Q: A serine at the start of a helix, where carrier domains typically hold their phosphopantetheine arm, is the landmark of this site. The target is a carrier domain-containing protein from Bacillota, and the binder is a nanobody.

The target sequence is: MSITKDDIRALLREICEDDSIYDDDYDLIESGLMDSYAVMELFSRLEDMGYDLQPTRIDRNKLRTISGIAELLGATDR

The starting nanobody is: QVQLQESGGGLVQAGGSLRLSCTTSGLTSSINAISWFRQAPGEEREFVGAIIIRFGRTDYADSVKGRFTISRDNAKNTFYLQMNSLKTEDTAVYYCAAFRGFLDVREDEVDYWGQGTQVTVSS

Backbone model:
């Protein structure tokens, strides 16, 4: 089952406890939303959803934007 | 403050096994990944494998996958590298390394290094 960018936003809203909706290219790392805790929780959730990721091989900068996360997961909605 | 101490290196015949230990102290709550690197004479240090502490998830270089296993002693802050079916090309100084993150565990992102332990695999 493929994930959408809206699904990613919903995960981030939950993880970061933030009601804001961010543009696909908003910098989640510089803004402080994608901190060490959020990264840990995101990957925990993704593994529970069945994604077989190798985090030790994933460049942290892929998590900078919703677009980057979508690309990592093969998301179909733009 | 952060200390990583490797042990268990030595001389072993090809086809044999050896277990390395990495004892950690000082910063285990701030450390999210432990990895092993190795360096043969005249070569660059290369990634061997890693464990993400919170998830227990392991990753290995293709050259050692299926032969090497990383594990943790729940009673202590000690991580192991079990090396089976050793080959002469596994000869190197093995380093344990610690990361505050767990993404893209590369040599230039290591936060703390151990001193290294020599592994020599004879034919």
């Amino acid at each position: 089952m493929s994930i959408t960018k809206d699904d990613i936003r919903a995960l981030l809203r939950e993880i970061c406890e933030d009601d804001s909706i961010y543009d696909d290219d908003y910098d989640l790392i510089e803004s402080g939303l994608m901190d060490s805790y959020a990264v840990m929780e995101l990957f925990s959730r993704l593994e529970d959803m069945g994604y077989d990721l190798q985090p030790t091989r994933i460049d942290r900068n892929k998590l900078r934007t919703i677009s980057g996360i979508a690309e990592l997961l093969g998301a179909t909605d733009r | 403050q952060v200390q990583l101490q490797e042990s268990g290196g030595g001389l072993v015949q090809a086809g044999g096994s050896l277990r390395l230990s990495c004892t950690t102290s000082g910063l285990t709550s701030s450390i999210n990944a432990i990895s092993w690197f190795r360096q043969a004479p005249g070569e660059e240090r290369e990634f061997v494998g890693a464990i993400i502490i919170r998830f227990g998830r392991t990753d290995y270089a293709d050259s050692v996958k299926g032969r090497f296993t990383i594990s943790r002693d729940n009673a202590k802050n000690t991580f192991y590298l079990q090396m089976n079916s050793l080959k002469t090309e596994d000869t190197a100084v093995y380093y344990c390394a610690a990361f505050r993150g767990f993404l893209d565990v590369r040599e230039d992102e290591v936060d703390y290094w151990g001193q290294g332990t020599q592994v020599t695999v004879s034919s």

What kind of evidence is there?

A: Every structure and binding outcome here is a computational prediction, and none comes from an assay. Numbering runs sequentially along each chain, and replacements are always in the binder. Each mutant is built from and compared with the best design so far, called the reference. That begins as the starting nanobody, which has no reliably modelled position on the target.

Q: Are A50R and F55L in CDR2, with L103V in CDR3, tolerated without loss of affinity?

A: No, predicted affinity is lost, and the starting design stays the reference. Neither design settles convincingly on the target, so contacts cannot explain the difference.

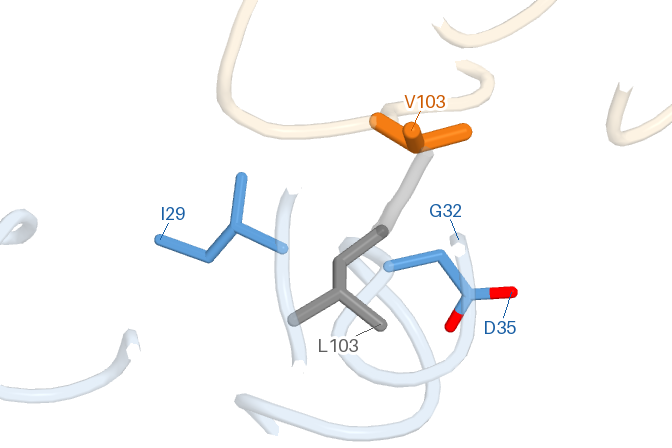
L103V near target I29, G32 and D35, with the old binder overlaid on the new pose, the old side chain gray, the new one orange and target residues blue. Only one of the repeated predictions is pictured each time, with dashes for its possible hydrogen bonds; the description keeps to bonds found in a majority of the models.

Q: Does R57K, in CDR2, leave affinity intact?

A: Predicted affinity actually increases, and this mutant becomes the reference. A well-defined complex appears, in which K57 forms salt bridges with target E47 and D52, hydrogen-bonds to the L53 backbone and rests against Q54 and P55. A positive side chain suits this acidic patch, but arginine is positive too, so charge alone cannot explain the gain.

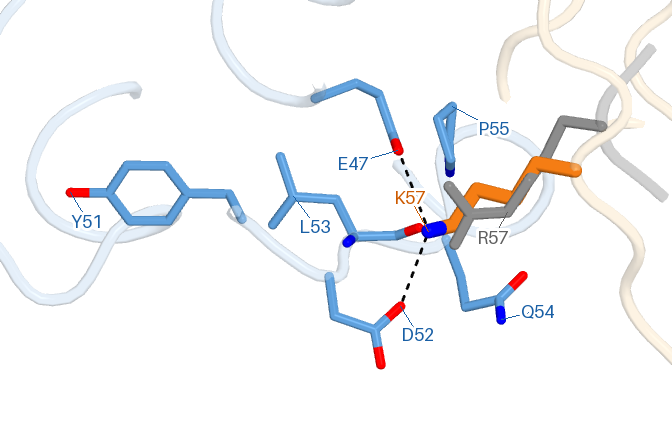
R57K with target E47, D52, L53, Q54 and P55.

Q: Is binding better after R54G, K57W and F102V, or not?

A: Not. It is predicted to be far worse, with no dependable placement. In the reference, R54 touches target M40, K57 holds the acidic patch, and F102 in CDR3 covers target V39, M40, F43 and P55. Losing the charge or shrinking the other side chains could each be costly.

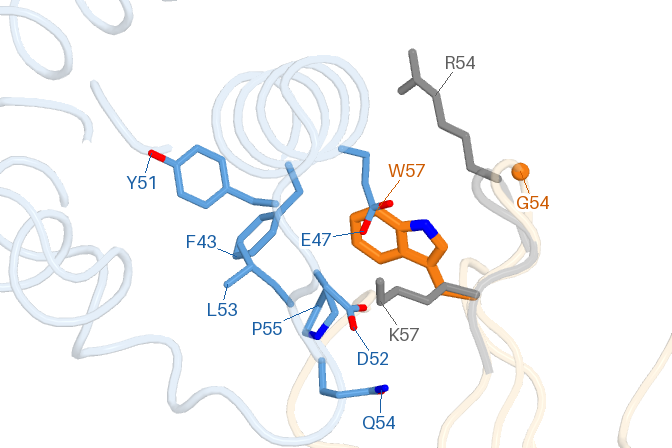
K57W and R54G overlaid on the earlier pose, near target F43, E47, D52 and P55.

Q: Is the effect of K57S, D59N and F102L on affinity positive, negative or null?

A: Strongly negative in the prediction, and the arrangement becomes uncertain. Serine cannot make the salt bridges of K57, and leucine lacks the broad ring of F102. Binder D59, in CDR2, pairs with target R57 in the reference, an attraction that neutral asparagine gives up. The blame cannot be divided among them.

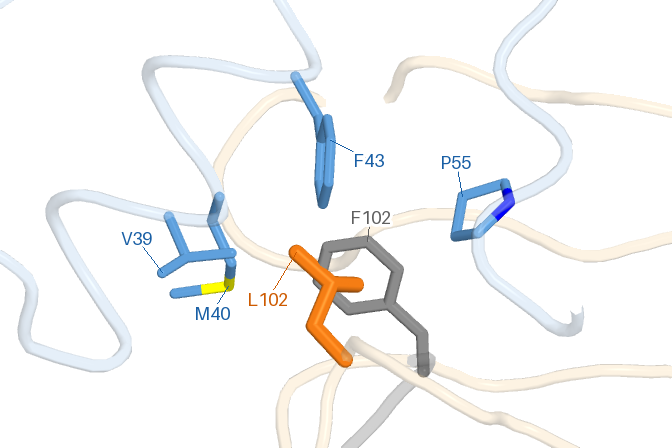
F102L with target V39, M40, F43 and P55.

Q: Is the mutant with I52L, R54K and D104E worse at binding than the reference?

A: Yes, far worse by prediction, and it has no trustworthy docking position. In the reference, I52 lies against target P55 and T56, R54 meets M40, and D104 makes backbone hydrogen bonds with P55, T56 and I58. Each replacement preserves chemical class, so shape may matter here, though no single cause stands out.

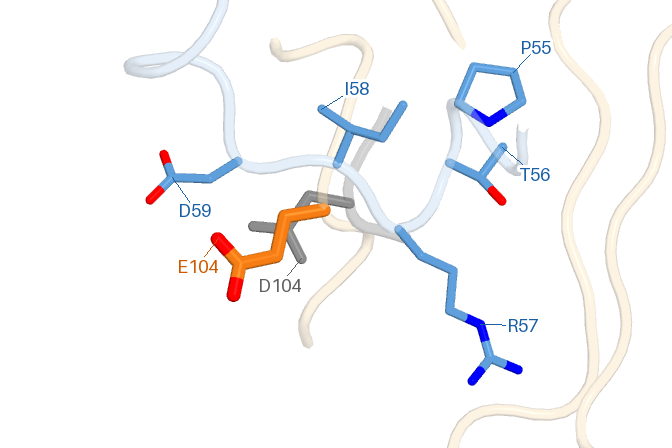
D104E beside the target loop from P55 to D59.

Q: How do N32K and A33I in CDR1, with K57R, change affinity?

A: They probably lower it a great deal, and the defined complex disappears. N32 touches target M40 in the reference, while A33 makes no lasting contact. Position 57 returns to the arginine of the poorly placed starting design, but the bulkier CDR1 residues could also be responsible.

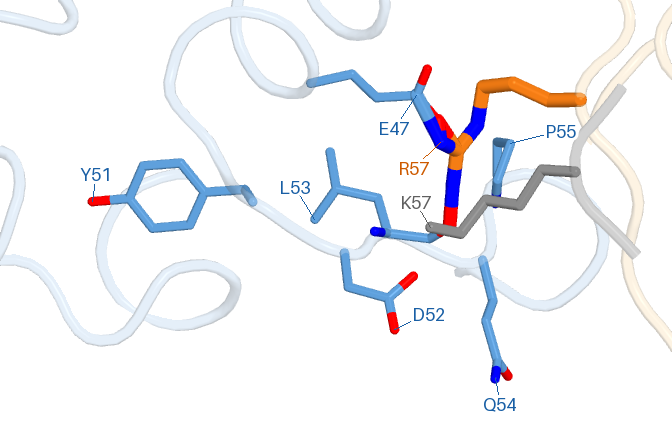
K57R with target E47, D52, L53, Q54 and P55.

Q: Are N32E, L103F and D104E tolerated without loss of affinity?

A: Yes, predicted affinity even improves, and this mutant is the new reference. Like the leucine before it, F103 contacts target V39, P55 and R60, but it exchanges F43 for L63. A larger ring plausibly suits this mostly hydrophobic surface. E32 leaves target M40, and E104 keeps backbone bonds to T56 and I58 while still lying near the like-charged target D59.

CDR2 also shifts: R54 now hydrogen-bonds to the landmark serine, target S36, and F55 moves from target F43 and S44 to Y37. The gain belongs to the replacements as a group.

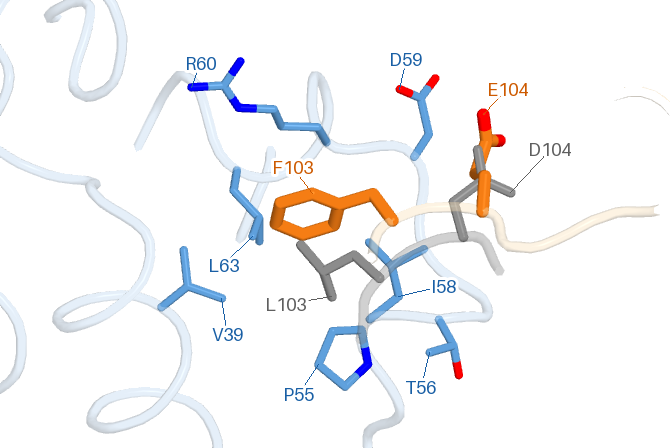
L103F and D104E with target V39, P55, I58, D59, R60 and L63.

Q: Do I52L, R54A and F103L leave affinity intact?

A: No, predicted affinity drops sharply, leaving no credible pose. Alanine cannot supply the hydrogen bond from R54 to target S36. The other replacements reshape the side chain against target M40, P55 and T56 and remove the ring that reaches L63. Any of these might contribute.

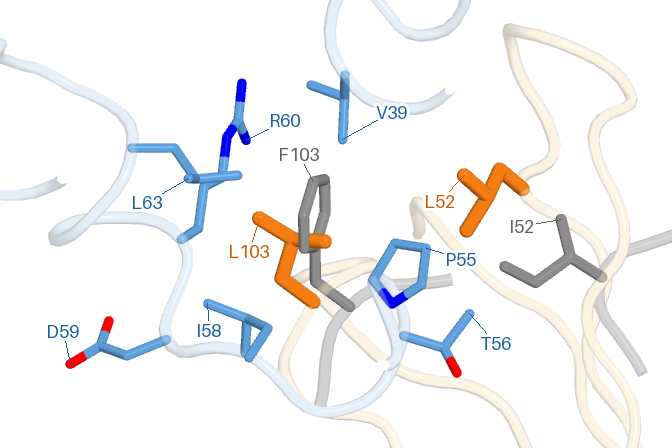
F103L and I52L with target V39, P55, T56, R60 and L63.

Q: Is binding better after K57R, E104D and V105L, or not?

A: Far better, the prediction says, so all three carry forward into a new reference. Binder R57 keeps the lysine's salt bridge to target E47 and its contacts with M40 and P55, and adds a hydrogen bond to Q54. The shorter D104 no longer crowds target D59 and regains the backbone bond to P55, which may mean less repulsion and a closer fit. L105, like valine, touches target T56 and bonds to its backbone, while F102 picks up target V39.

No replacement is tested alone here. Still, arginine at 57 also occurs in poorly placed designs, so its value seems to depend on the surrounding sequence.

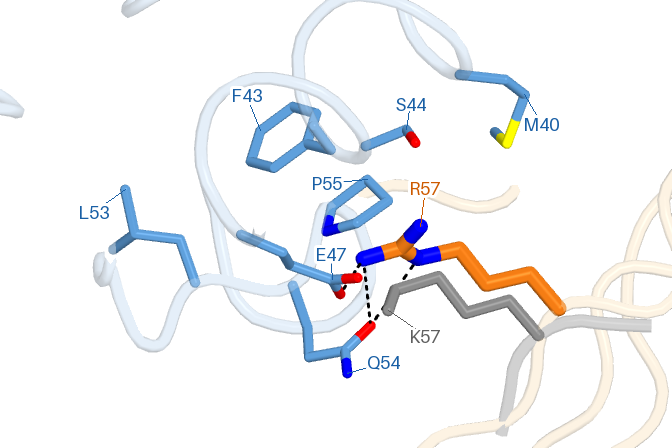
K57R with target M40, E47, Q54 and P55.

Q: Is the effect of R54K, F103D and L105Q positive, negative or null?

A: The computed effect is heavily negative, with no clear placement. Aspartate puts a charge where F103 meets hydrophobic target V39, P55 and L63, a likely penalty even with R60 nearby. Lysine may also miss target S36, and glutamine makes the contact with T56 more polar.

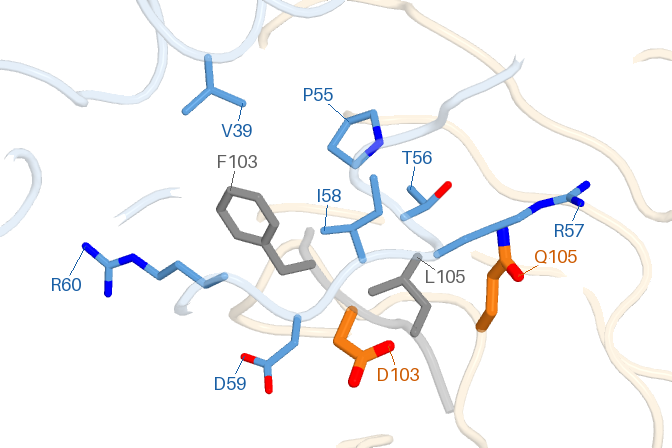
F103D and L105Q overlaid on the earlier pose, near target V39, P55, T56 and R60.

Q: Is the mutant with R54S, G101K and F103L worse at binding than the reference?

A: Yes, it is predicted to be worse, although the complex holds together. S54 loses the hydrogen bond to target S36, and L103 leaves V39 while gaining I58. Position 101 makes no stable contact as either glycine or lysine. Binder D104 also loses its backbone bonds to target T56 and I58, suggesting that CDR3 sits less snugly.

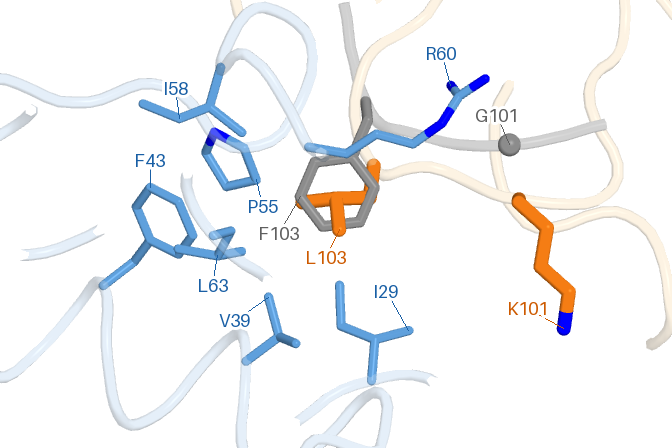
F103L and G101K with target V39, P55, I58, R60 and L63.

Q: How do F99T, F103L and R106S, all in CDR3, change affinity?

A: They probably lower it substantially. L103 again lets go of target V39, and binder D59 loses its salt bridge to target R57. Positions 99 and 106 have no persistent target contact before or after. They might support the shape of the loop, but the contacts do not fully explain so large a drop.

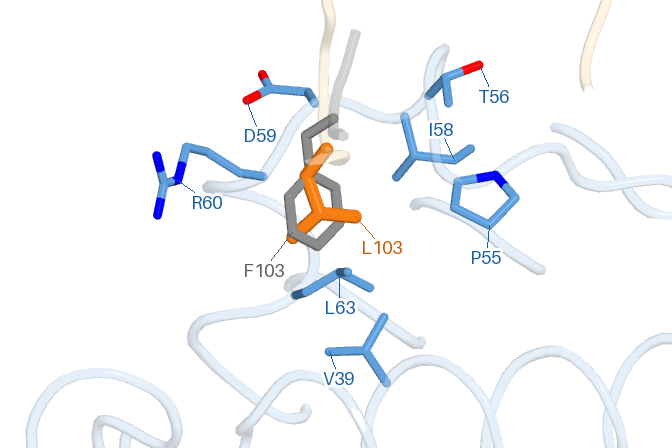
F103L with target V39, P55, R60 and L63.

Q: Are R54I, F103V and D104F tolerated without loss of affinity?

A: No, much of the predicted affinity is lost, along with any firm pose. Isoleucine cannot hydrogen-bond to target S36 through its side chain, and valine offers far less surface than F103. A bulky ring at 104 might also disturb the backbone pairing with the target loop.

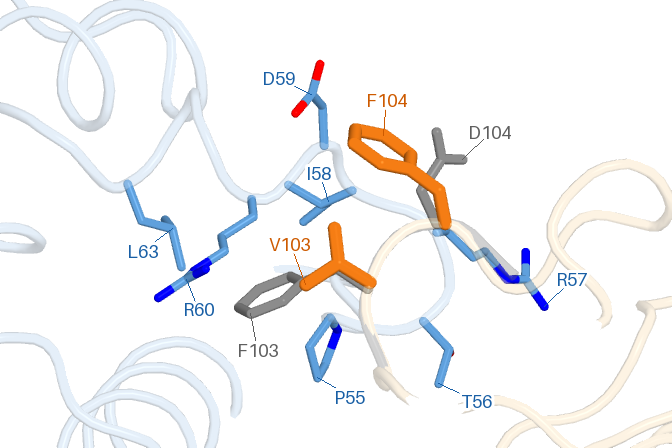
F103V and D104F overlaid on the earlier pose, near target P55, T56, I58, D59, R60 and L63.

Q: Does F103I leave affinity intact?

A: No, predicted affinity drops. Isoleucine keeps target V39, R60 and L63 but loses P55. Further away, binder R57 trades its hydrogen bond to target Q54 for one to the L53 backbone, and binder D59 loses its salt bridge. As a lone replacement, this suggests that hydrophobicity is not enough and that the breadth of the ring helps seat the whole interface.

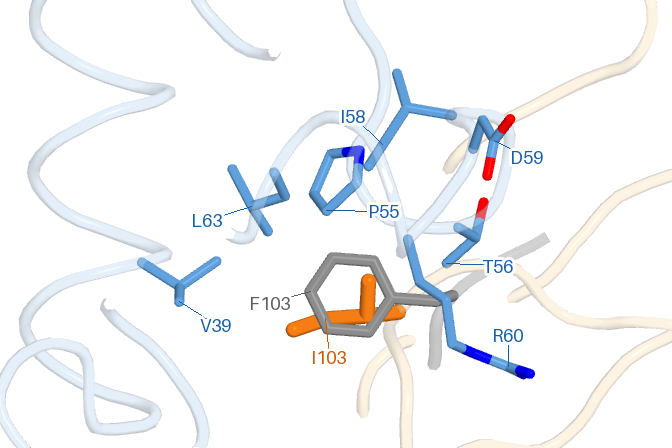
F103I with target V39, P55, R60 and L63.

Q: Is binding better after F103R, or not?

A: Not. Modelled binding is far worse, and the nanobody has no convincing position. Arginine brings a positive charge to a largely hydrophobic patch beside target R60, so poor packing and repulsion are both plausible causes.

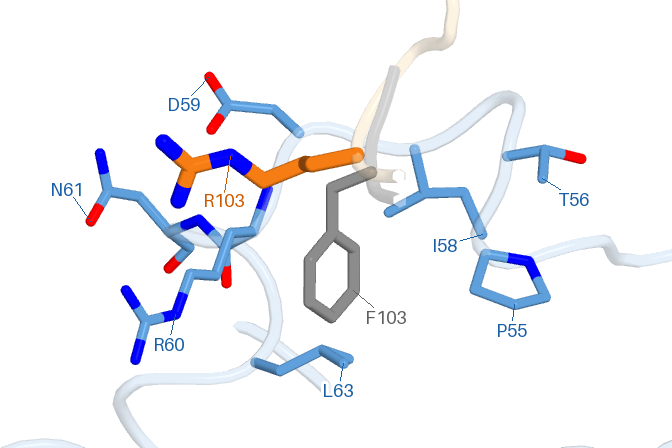
F103R overlaid on the earlier pose, near target P55, R60 and L63.

Q: Is the effect of I52L, T58S and D104R positive, negative or null?

A: Markedly negative, as predicted affinity goes. R104 keeps the backbone bonds and even gains a salt bridge with target D59. However, L52 retains target M40 but loses T56, and F102 slips off V39. Position 58 only grazes target Q54 either way. An attractive new charge pair does not guarantee a better design, and lost packing may outweigh it here.

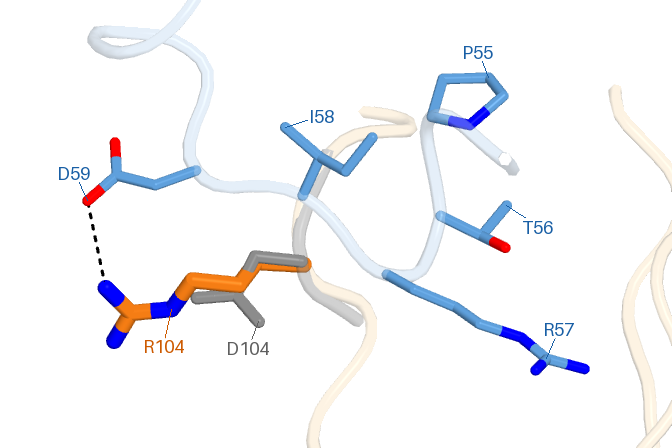
D104R with target P55, T56, I58 and D59.

Q: Is the I52V mutant worse at binding than the reference?

A: Yes, the prediction is worse. Valine, one carbon smaller, still touches target M40 but no longer reaches T56, and binder D62 comes near the like-charged target D52. Since leucine also misses T56, both the length and the branching of isoleucine seem to matter.

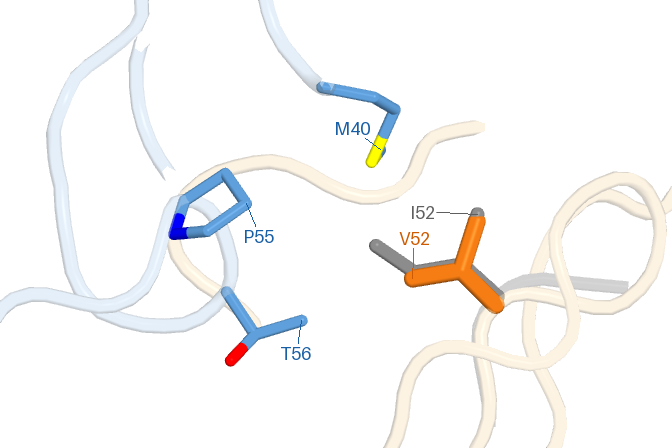
I52V with target M40, P55 and T56.

Q: How does D59H change affinity?

A: It probably lowers it steeply, and no reliable complex remains. In the reference, binder D59 lies against target Q54, hydrogen-bonds to T56 and forms a salt bridge with R57. Histidine is bulkier and lacks the negative charge, so a small acid appears to suit this spot.

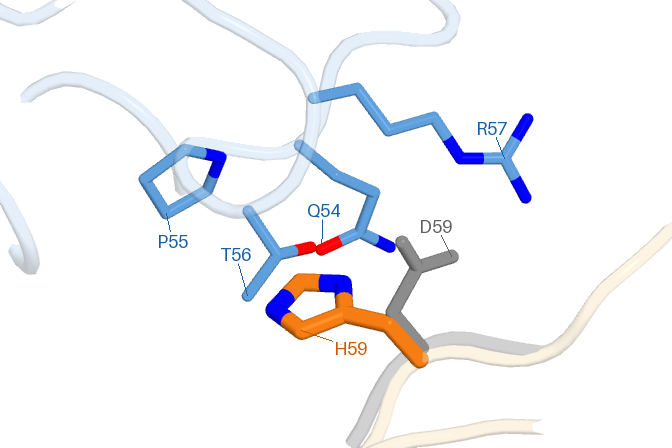
D59H overlaid on the earlier pose, near target Q54, P55, T56 and R57.

Q: Which design is best overall?

A: It is the reference produced by K57R, E104D and V105L, with a confidently modelled interface and far better predicted binding than the start. Positions 57 and 104 are back to their original residues, so the net replacements are N32E, L103F and V105L.

Its sequence is: QVQLQESGGGLVQAGGSLRLSCTTSGLTSSIEAISWFRQAPGEEREFVGAIIIRFGRTDYADSVKGRFTISRDNAKNTFYLQMNSLKTEDTAVYYCAAFRGFFDLREDEVDYWGQGTQVTVSS

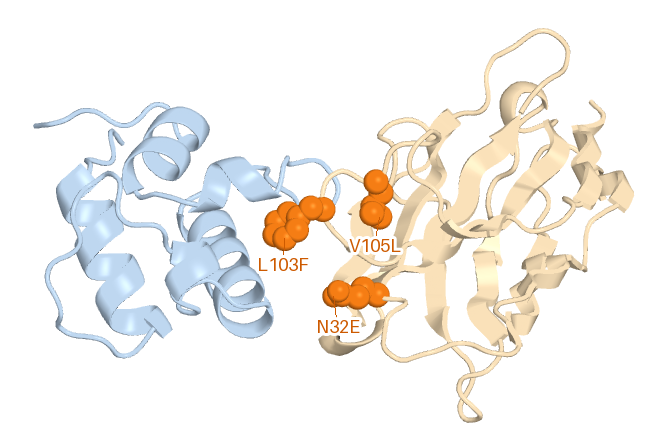
The whole final complex, with the target pale blue, the binder pale orange and side chains that differ from the start as orange spheres.

Q: What does this target want from a binder?

A: The predictions favor aromatic side chains over its hydrophobic face: binder F103 across target V39, P55, R60 and L63, F102 against V39, M40 and P55, and F55 beside S36, Y37 and M40. They also favor isoleucine at 52, spanning target M40 and T56. The backbone of binder residues 102, 104 and 105 pairs with the target loop around T56, with aspartate at 104 and leucine at 105 in the best combination.

Around this core, the predictions favor a positive residue at binder 57 facing target E47, an aspartate at binder 59 facing target R57, and an arginine at 54 reaching target S36. The clearest things to avoid, each tested alone, are a smaller aliphatic side chain or an arginine at 103, valine at 52 and histidine at 59. The preferences at 54, 102, 104 and 105 rest on combined replacements, and the one at 55 mainly on its contacts, so they are less certain.